# Fitting a nanobody to the helices of FliJ

The nanobody covers a helical surface of the bacterial flagellar protein FliJ, where glutamates and glutamines lie beside tyrosine and methionine side chains. All structures and binding outcomes here are computed predictions, not measurements.

Target sequence: MAGDLSVLIRLHKHELDEKQKELKELYDRMEQLEEKQQQLQEAMEREKRAVEESGDDVHFTYAGFRRKADLERAALAKDMQKLEEKIFKTRDEMLDIFGEMKRYDIAQELRLRLEADERRLAETKSLDEIALETFRRNAE

Starting nanobody: EVQLVESGGGLVQAGGSLGLSCSASGLIFSFYWTGWYRQAPGKQREFVARIFRGGRLLYADTVKGRFTISRDNAKNTVYLQMNSLKPEDTAVYYCSSRGSVNTQYWGQGTLVTVSS

The predicted pose of the binder on its target:
């Protein structure tokens, strides 16, 4: 039983480590998408300011630019939503694994305490038997 | 609900330095990024600096080399160190955070005035 708990704990630690690596990769990808979103927003603001400083044909160019930028922004938002779903799923799986590890850790800690108490009790009983034997010998 | 509270604003002379803090009621290490924006009177709010969850930094060109963003996860706080301040840095500085792909939180802002 003790060996089985240790193996289960090690197995769950491995699973947790693999999920942590996966989650880091997902967050790194989200970071890339967030940076792209910021760059797109800044490009839209620059173009809008340039149009406001100009007068004529630039307004038609801005309309085309804005339509393309809006489509790109929508596509990016959709990709980010899908990635977030994967992030949440992976986090939920990690919480489940951590919960299993916690239960095994608590069970093993209790078992070790009980074993320590049994050892202490046995040691005290042995000392009492030695004391009684020593007393009997001295009494003759 | 997440609340962001800025502090550290005030009056400083050109060439001086000032540090801002943003304390969060939520766990900032779980957000995709936390950062700073600013808005001068009569102007649109503009991006200043951002720290991503993974620690990568992004700065607006106008502040590169002068401003430094950093984070203390244990204190749930993000900082903006502003050096070599110029009068054009005068603005209300807002802390902002991306909590989810559809949600961005904002603080109430702290005023920074740089006198010539």
């Amino acid at each position: 039983m003790a060996g089985d708990l240790s193996v289960l704990i090690r197995l769950h630690k491995h699973e947790l480590d693999e999920k942590q690596k996966e989650l880091k990769e997902l967050y790194d990808r989200m970071e890339q998408l967030e940076e792209k979103q910021q760059q797109l927003q800044e490009a839209m603001e620059r173009e809008k300011r340039a149009v406001e400083e100009s007068g004529d044909d630039v307004h038609f160019t801005y309309a085309g630019f804005r339509r393309k930028a809006d489509l790109e922004r929508a596509a990016l938002a959709k990709d980010m939503q899908k990635l977030e779903e994967k992030i949440f799923k992976t986090r939920d799986e990690m919480l489940d694994i951590f919960g299993e590890m916690k239960r095994y850790d608590i069970a093993q800690e209790l078992r070790l305490r009980l074993e320590a108490d049994e050892r202490r009790l046995a040691e005290t009983k042995s000392l009492d038997e030695i004391a009684l034997e020593t007393f009997r010998r001295n009494a003759e | 609900e997440v609340q962001l509270v800025e502090s550290g604003g005030g009056l400083v002379q050109a060439g001086g330095s000032l540090g801002l803090s943003c304390s969060a009621s939520g766990l900032i290490f779980s957000f995709y990024w936390t950062g700073w924006y600013r808005q001068a009177p009569g102007k649109q709010r503009e991006f200043v600096a951002r720290i991503f969850r993974g620690g990568r930094l992004l700065y607006a060109d106008t502040v590169k080399g002068r401003f430094t963003i950093s984070r203390d996860n244990a204190k749930n706080t993000v900082y903006l160190q502003m050096n070599s301040l110029k009068p054009e840095d005068t603005a209300v500085y807002y802390c902002s955070s991306r909590g989810s792909v559809n949600t961005q939180y904002w603080g109430q802002g702290t005023l920074v005035t740089v006198s010539s």

Numbering is sequential along each chain, not an antibody scheme. Every substitution is in the nanobody, and each mutant is built on and compared with the current lead, initially the starting design.

## Mutant 1

In CDR2, Gly54 grazes target Glu31, while Arg56 rests against it and forms a salt bridge with target Glu35. Do G54R and R56K hurt binding?

Yes, predicted binding suffers greatly. No reliable pose emerges, so contacts cannot explain the loss.

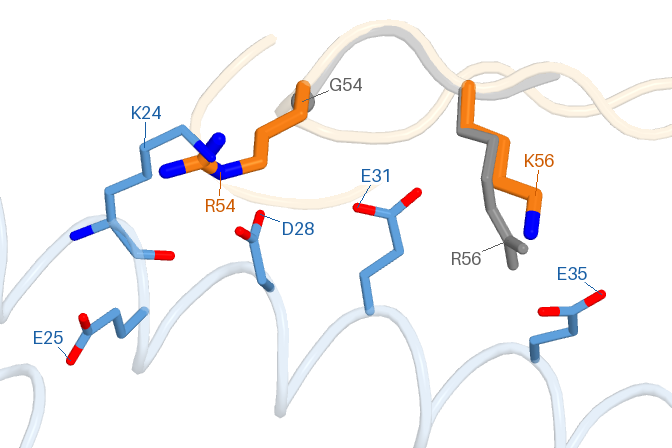
G54R and R56K overlaid near target Asp28, Glu31 and Glu35, with old side chains gray, new ones orange and target residues blue. These views use one predicted model apiece and draw its polar contacts as dashes; only those that persist from model to model count as bonds in the text.

## Mutant 2

Leu58 in CDR2 brushes target Glu35 and Gln38. Arg98 in CDR3 pairs with target Glu34 and hydrogen-bonds to target Gln37. Does the L58F, R98K mutant bind less well than the current lead?

Yes, much less well in the prediction. Its placement is uncertain, leaving the cause open.

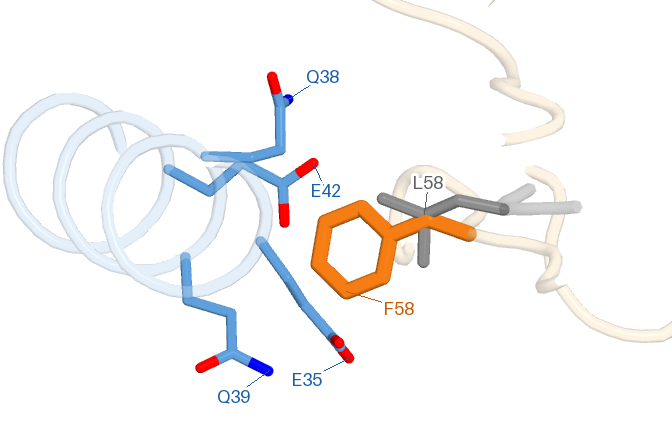
L58F beside target Glu35, Gln38, Gln39 and Glu42.

## Mutant 3

Tyr32 in CDR1 touches target Tyr27 and Met30 and hydrogen-bonds to target Glu84. In CDR2, Arg50 hydrogen-bonds to target Gln38, and Arg53 leans on target Tyr27. Is the Y32Q, R50V, R53P mutant going to bind worse?

Yes, it is predicted to be far worse, with no settled pose. Losing a ring, removing a hydrogen-bond donor and constraining the loop with proline could each contribute.

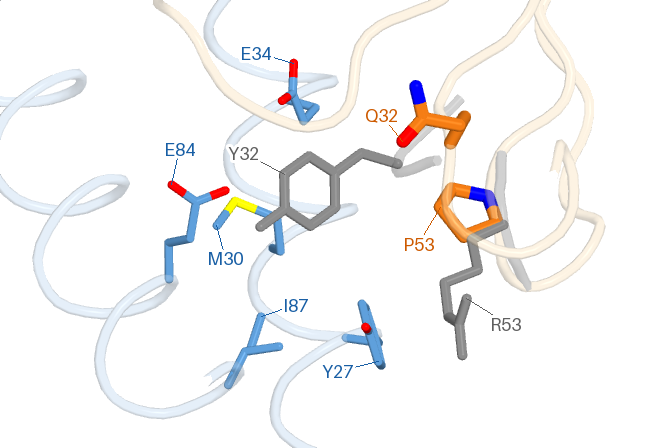
Y32Q and R53P overlaid near target Tyr27, Met30 and Glu84.

## Mutant 4

Arg50 hydrogen-bonds to target Gln38, and Arg56 meets target Glu31 and Glu35. Do R50K and R56K hurt binding?

No, they are predicted to help, and this mutant becomes the current lead. Lys50 keeps the hydrogen bond, Lys56 keeps the salt bridge and now lies along target Glu35, and framework Phe47 gains contact with target Glu42. Lysine may supply the same charge with an easier fit, though neither substitution is tested alone.

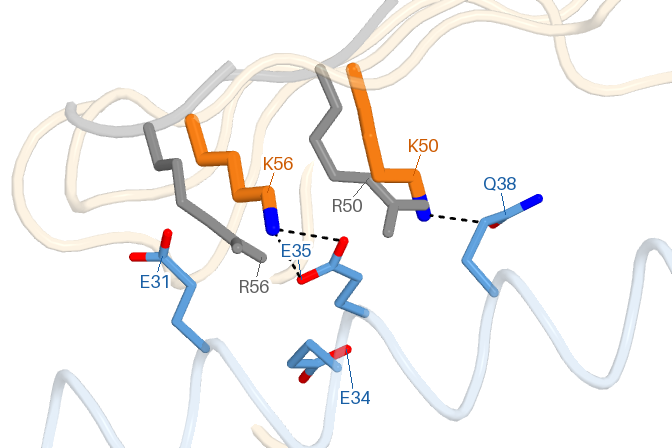
R50K and R56K beside target Glu31, Glu35 and Gln38.

## Mutant 5

Tyr32 and Lys50 hydrogen-bond to target Glu84 and Gln38 respectively, and Arg98 pairs with target Glu34. Does the Y32M, K50H, R98V mutant bind less well than the current lead?

Yes, modelled binding falls sharply, and no dependable pose remains. Methionine and valine cannot replace those polar links, which plausibly contributes.

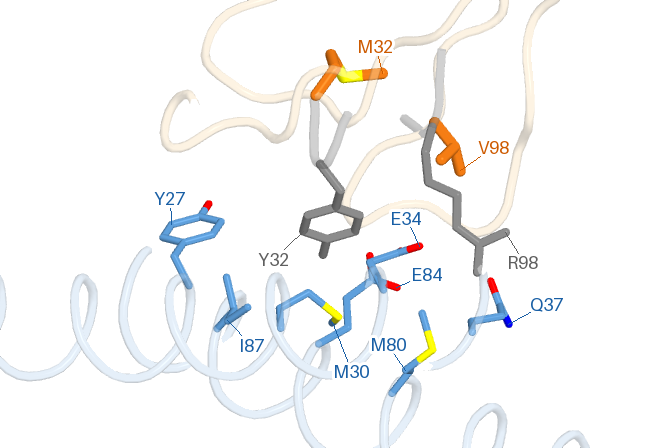
Y32M and R98V overlaid near target Met30, Glu34 and Glu84.

## Mutant 6

Arg53 lies against target Tyr27, and the backbone of Gly54 hydrogen-bonds to target Glu31. Is the R53I, G54R mutant going to bind worse?

No, it is predicted to bind about equally, so the current lead stays. Ile53 and Arg54 preserve those contacts, and Arg54 adds a salt bridge to target Asp28 and packing against target Lys24 and Tyr27. The contacts do not explain why this brings no gain.

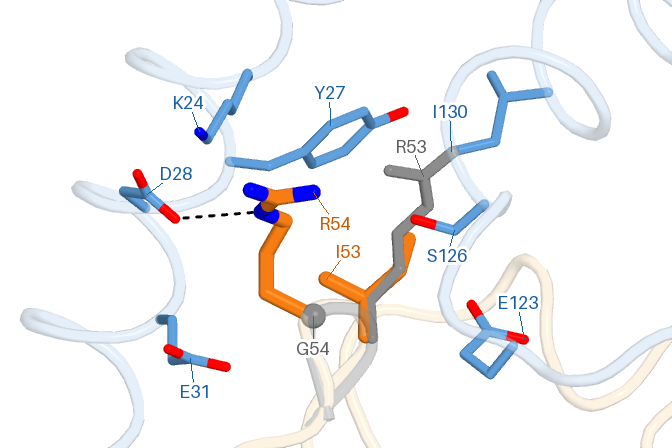
R53I and G54R overlaid near target Lys24, Tyr27, Asp28 and Glu31.

## Mutant 7

Tyr32 sits among target Tyr27, Met30, Glu34 and Glu84. In CDR3, Arg98 pairs with target Glu34, and Ser100 skims target Glu84. Do Y32W, R98W and S100Y hurt binding?

Yes, predicted binding suffers badly, and the nanobody cannot be placed reliably. Three larger aromatic side chains may crowd this acidic patch, which also loses a positive partner.

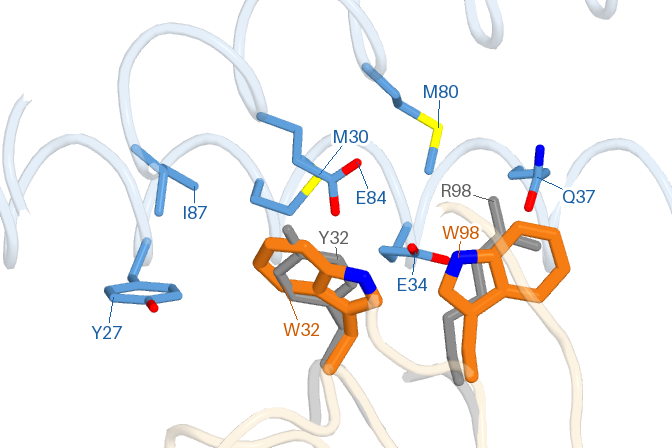
Y32W and R98W overlaid near target Met30, Glu34 and Glu84.

## Mutant 8

Tyr32 hydrogen-bonds to target Glu84, which Ser100 only brushes. Does the Y32F, S100N mutant bind less well than the current lead?

Yes, it is expected to bind less well. The pose shifts: Phe32 touches target Tyr27, Met30 and Ile87 but loses Glu34 and Glu84, while binder Gly54 loses its backbone hydrogen bond. Asn100 makes little contact. The missing tyrosine hydroxyl is a likely cause, though it is not isolated.

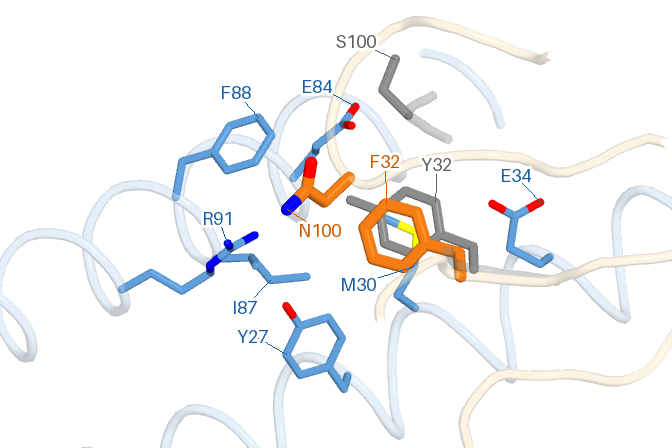
Y32F and S100N beside target Met30, Glu84, Ile87 and Phe88.

## Mutant 9

Phe52 in CDR2 lies across target Glu31, Glu34 and Glu35, and Arg98 pairs with that same Glu34. Is the F52Y, R98L mutant going to bind worse?

Yes, far worse by prediction, without a trustworthy pose. Leucine cannot form the salt bridge, and the added hydroxyl may also fit poorly.

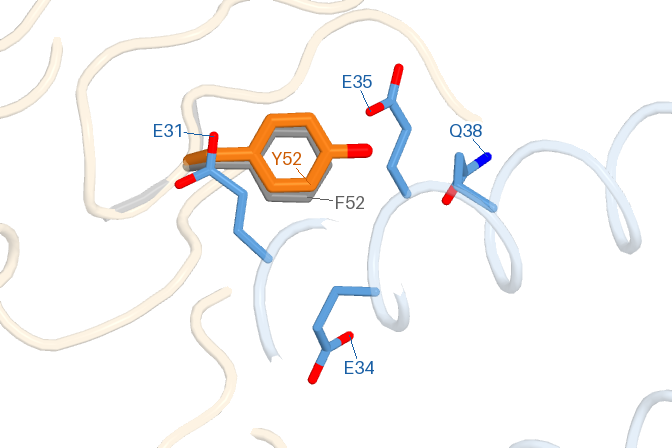
F52Y overlaid near target Glu31, Glu34 and Glu35.

## Mutant 10

Arg98 forms a salt bridge with target Glu34, while Ser100 hardly reaches target Glu84. Do R98P and S100G hurt binding?

Yes, computed binding drops steeply, and no clear pose appears. Besides removing a charge, proline and glycine may reshape CDR3.

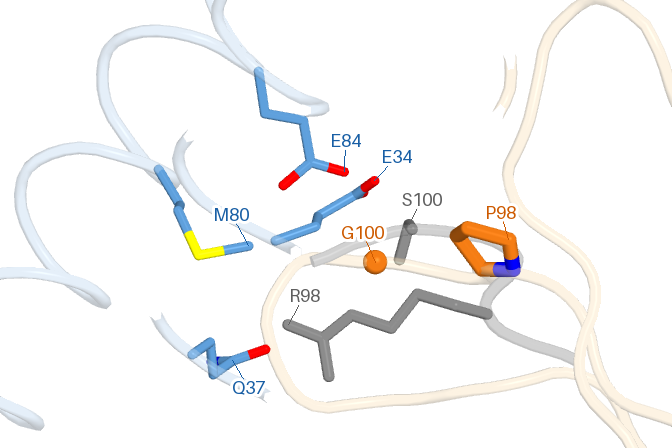
R98P and S100G beside target Glu34, Gln37 and Glu84.

## Mutant 11

Arg53 touches target Tyr27, the Gly54 backbone bonds to target Glu31, and Leu58 rests on target Gln38. Does the R53I, G54R, L58F mutant bind less well than the current lead?

No, it is predicted to bind better, and all three substitutions carry forward. Phe58 spreads over target Glu35, Gln38, Gln39 and Glu42. Arg54 pairs with target Asp28, despite the like charge of target Lys24 nearby, and the backbones of binder residues 54 to 56 hydrogen-bond to target Glu31. Only L58F separates this from mutant 6, so it makes the difference here, probably because the ring covers more of the helix.

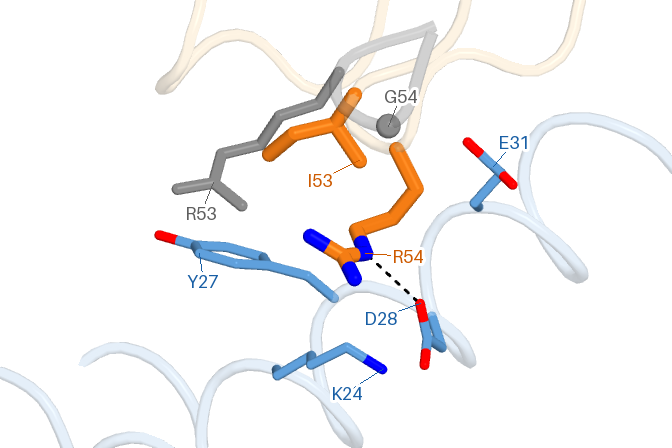
R53I and G54R beside target Lys24, Tyr27, Asp28 and Glu31.

## Mutant 12

Lys50 hydrogen-bonds to target Gln38. Val101 in CDR3 nestles against target Met80, Gln81 and Glu84, bonding to the last through its backbone. Is the K50I, V101E mutant going to bind worse?

Yes, predicted binding is much worse, and the pose is unresolved. Isoleucine lacks a side-chain donor, and the new glutamate may repel target Glu84.

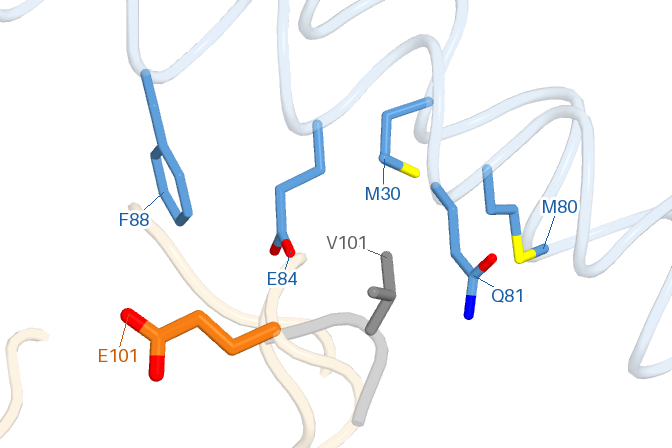
V101E overlaid near target Met80, Gln81 and Glu84.

## Mutant 13

Arg54 spans target Lys24, Tyr27, Asp28 and Glu31, while Ser100 grazes target Glu84. Do R54K and S100R hurt binding?

Yes, modelled binding suffers heavily. Lys54 keeps the salt bridge to target Asp28 but packs only against target Glu31, which loses its backbone hydrogen bonds from binder Gly55 and Lys56. Arg100 reaches target Phe88. Charge alone may not suffice at position 54, or the bulk at 100 may interfere.

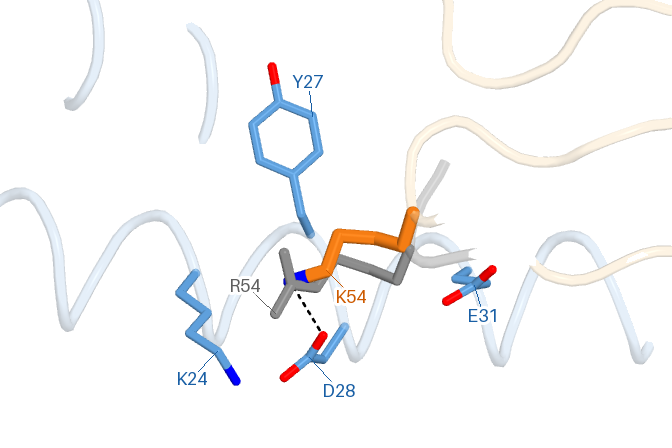
R54K beside target Lys24, Tyr27, Asp28 and Glu31.

## Mutant 14

Phe52 covers target Glu31, Glu34 and Glu35, Lys56 pairs with that Glu35, and Asn102 in CDR3 skims target Gln81. Does the F52Y, K56R, N102R mutant bind less well than the current lead?

Yes, less well in the prediction. Tyr52 and Arg102 keep their predecessors' contacts. Arg56 retains the salt bridge but no longer lies along target Glu35, and binder Asp61 loses its salt bridge to target Arg46. These losses may matter, but no single substitution can be blamed.

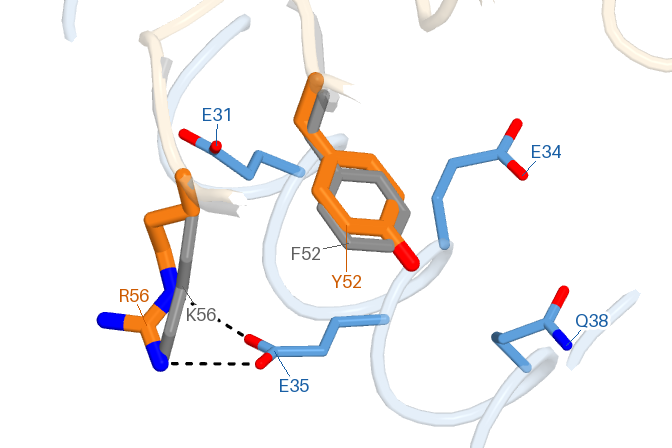
F52Y and K56R beside target Glu31, Glu34 and Glu35.

## Mutant 15

Tyr32 touches target Met30, Glu34 and Glu84, Phe52 covers target Glu31, Glu34 and Glu35, and Ser100 brushes target Glu84. Is the Y32E, F52L, S100T mutant going to bind worse?

Yes, it is expected to bind far worse. The nanobody moves: Glu32 pairs with target Arg91, Leu52 holds only target Glu31, and Thr100 meets target Phe88. Binder Trp33 loses its hydrogen bond to target Glu34, and binder Phe47 loses its packing. The two replaced rings probably help seat the whole interface.

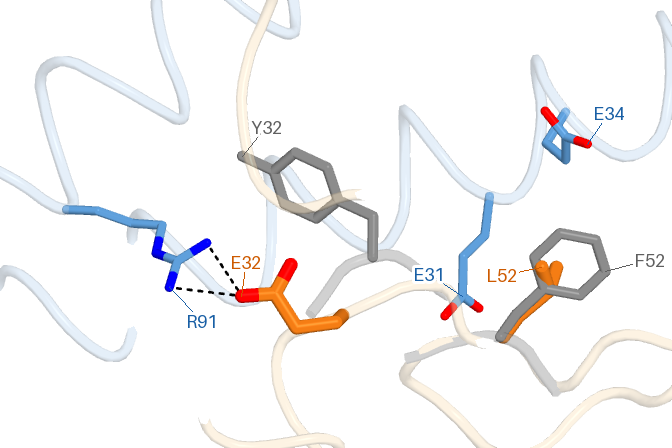
Y32E and F52L overlaid near target Glu31, Glu34 and Arg91.

## Mutant 16

Phe29 in CDR1 and Gln104 in CDR3 make no lasting target contact. Arg98 pairs with target Glu34 and hydrogen-bonds to target Gln37. Do F29S, R98K and Q104E hurt binding?

No, they are predicted to help, and this mutant becomes the current lead. Lys98 keeps the salt bridge without the bond to target Gln37, while Ser29 and Glu104 find no steady partner on the target. The contacts leave the gain unexplained.

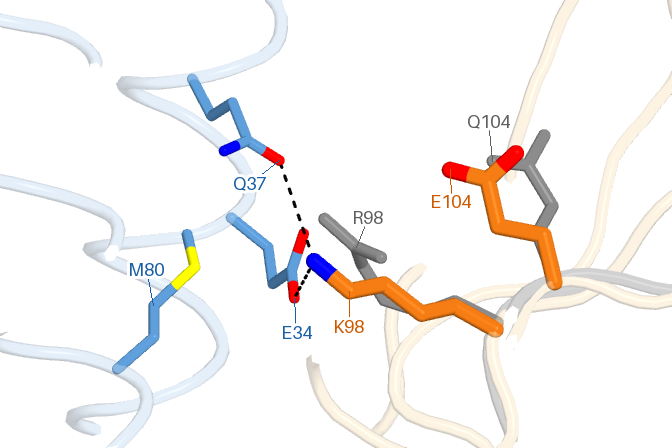
R98K and Q104E with target Glu34, Gln37 and Met80.

## What does FliJ want from a binder?

Mutant 16 is the best design overall, with a confidently modelled interface and far better predicted binding than the start. It carries F29S, R50K, R53I, G54R, R56K, L58F, R98K and Q104E.

Final nanobody: EVQLVESGGGLVQAGGSLGLSCSASGLISSFYWTGWYRQAPGKQREFVAKIFIRGKLFYADTVKGRFTISRDNAKNTVYLQMNSLKPEDTAVYYCSSKGSVNTEYWGQGTLVTVSS

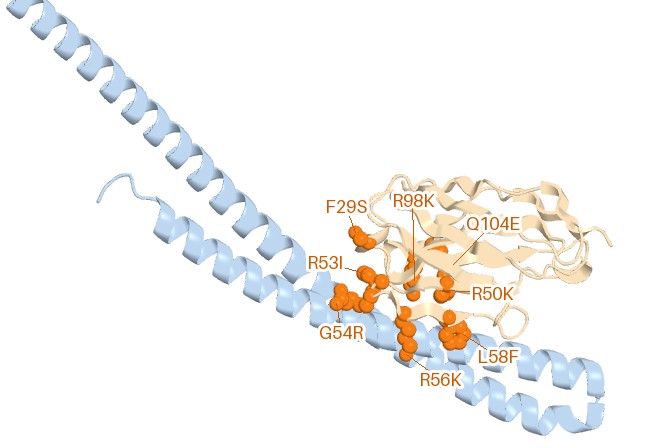
The final complex, with FliJ pale blue, the nanobody pale orange and its substituted side chains as orange spheres.

The predictions favor aromatic rings laid against the helices: binder Tyr32 hydrogen-bonding to target Glu84, Trp33 to target Glu34, and Phe47, Phe52 and Phe58 covering the target's glutamates and glutamines. Binder Ile53 and Val101 add nonpolar contact with target Tyr27 and Met80 respectively.

They also favor positive side chains around these rings: Arg54 for target Asp28, Lys56 for target Glu35, Lys98 for target Glu34 and Lys50 as a donor to target Gln38. The CDR2 backbone holds target Glu31.

They argue against replacing binder Tyr32 or Phe52, removing the charge at 50 or 98, changing Ser100, or putting an acid at 101, although all this evidence comes from combined substitutions. Context matters too: G54R, R56K, L58F and R98K all appear in mutants with poor predicted binding, yet the most favored design contains all four.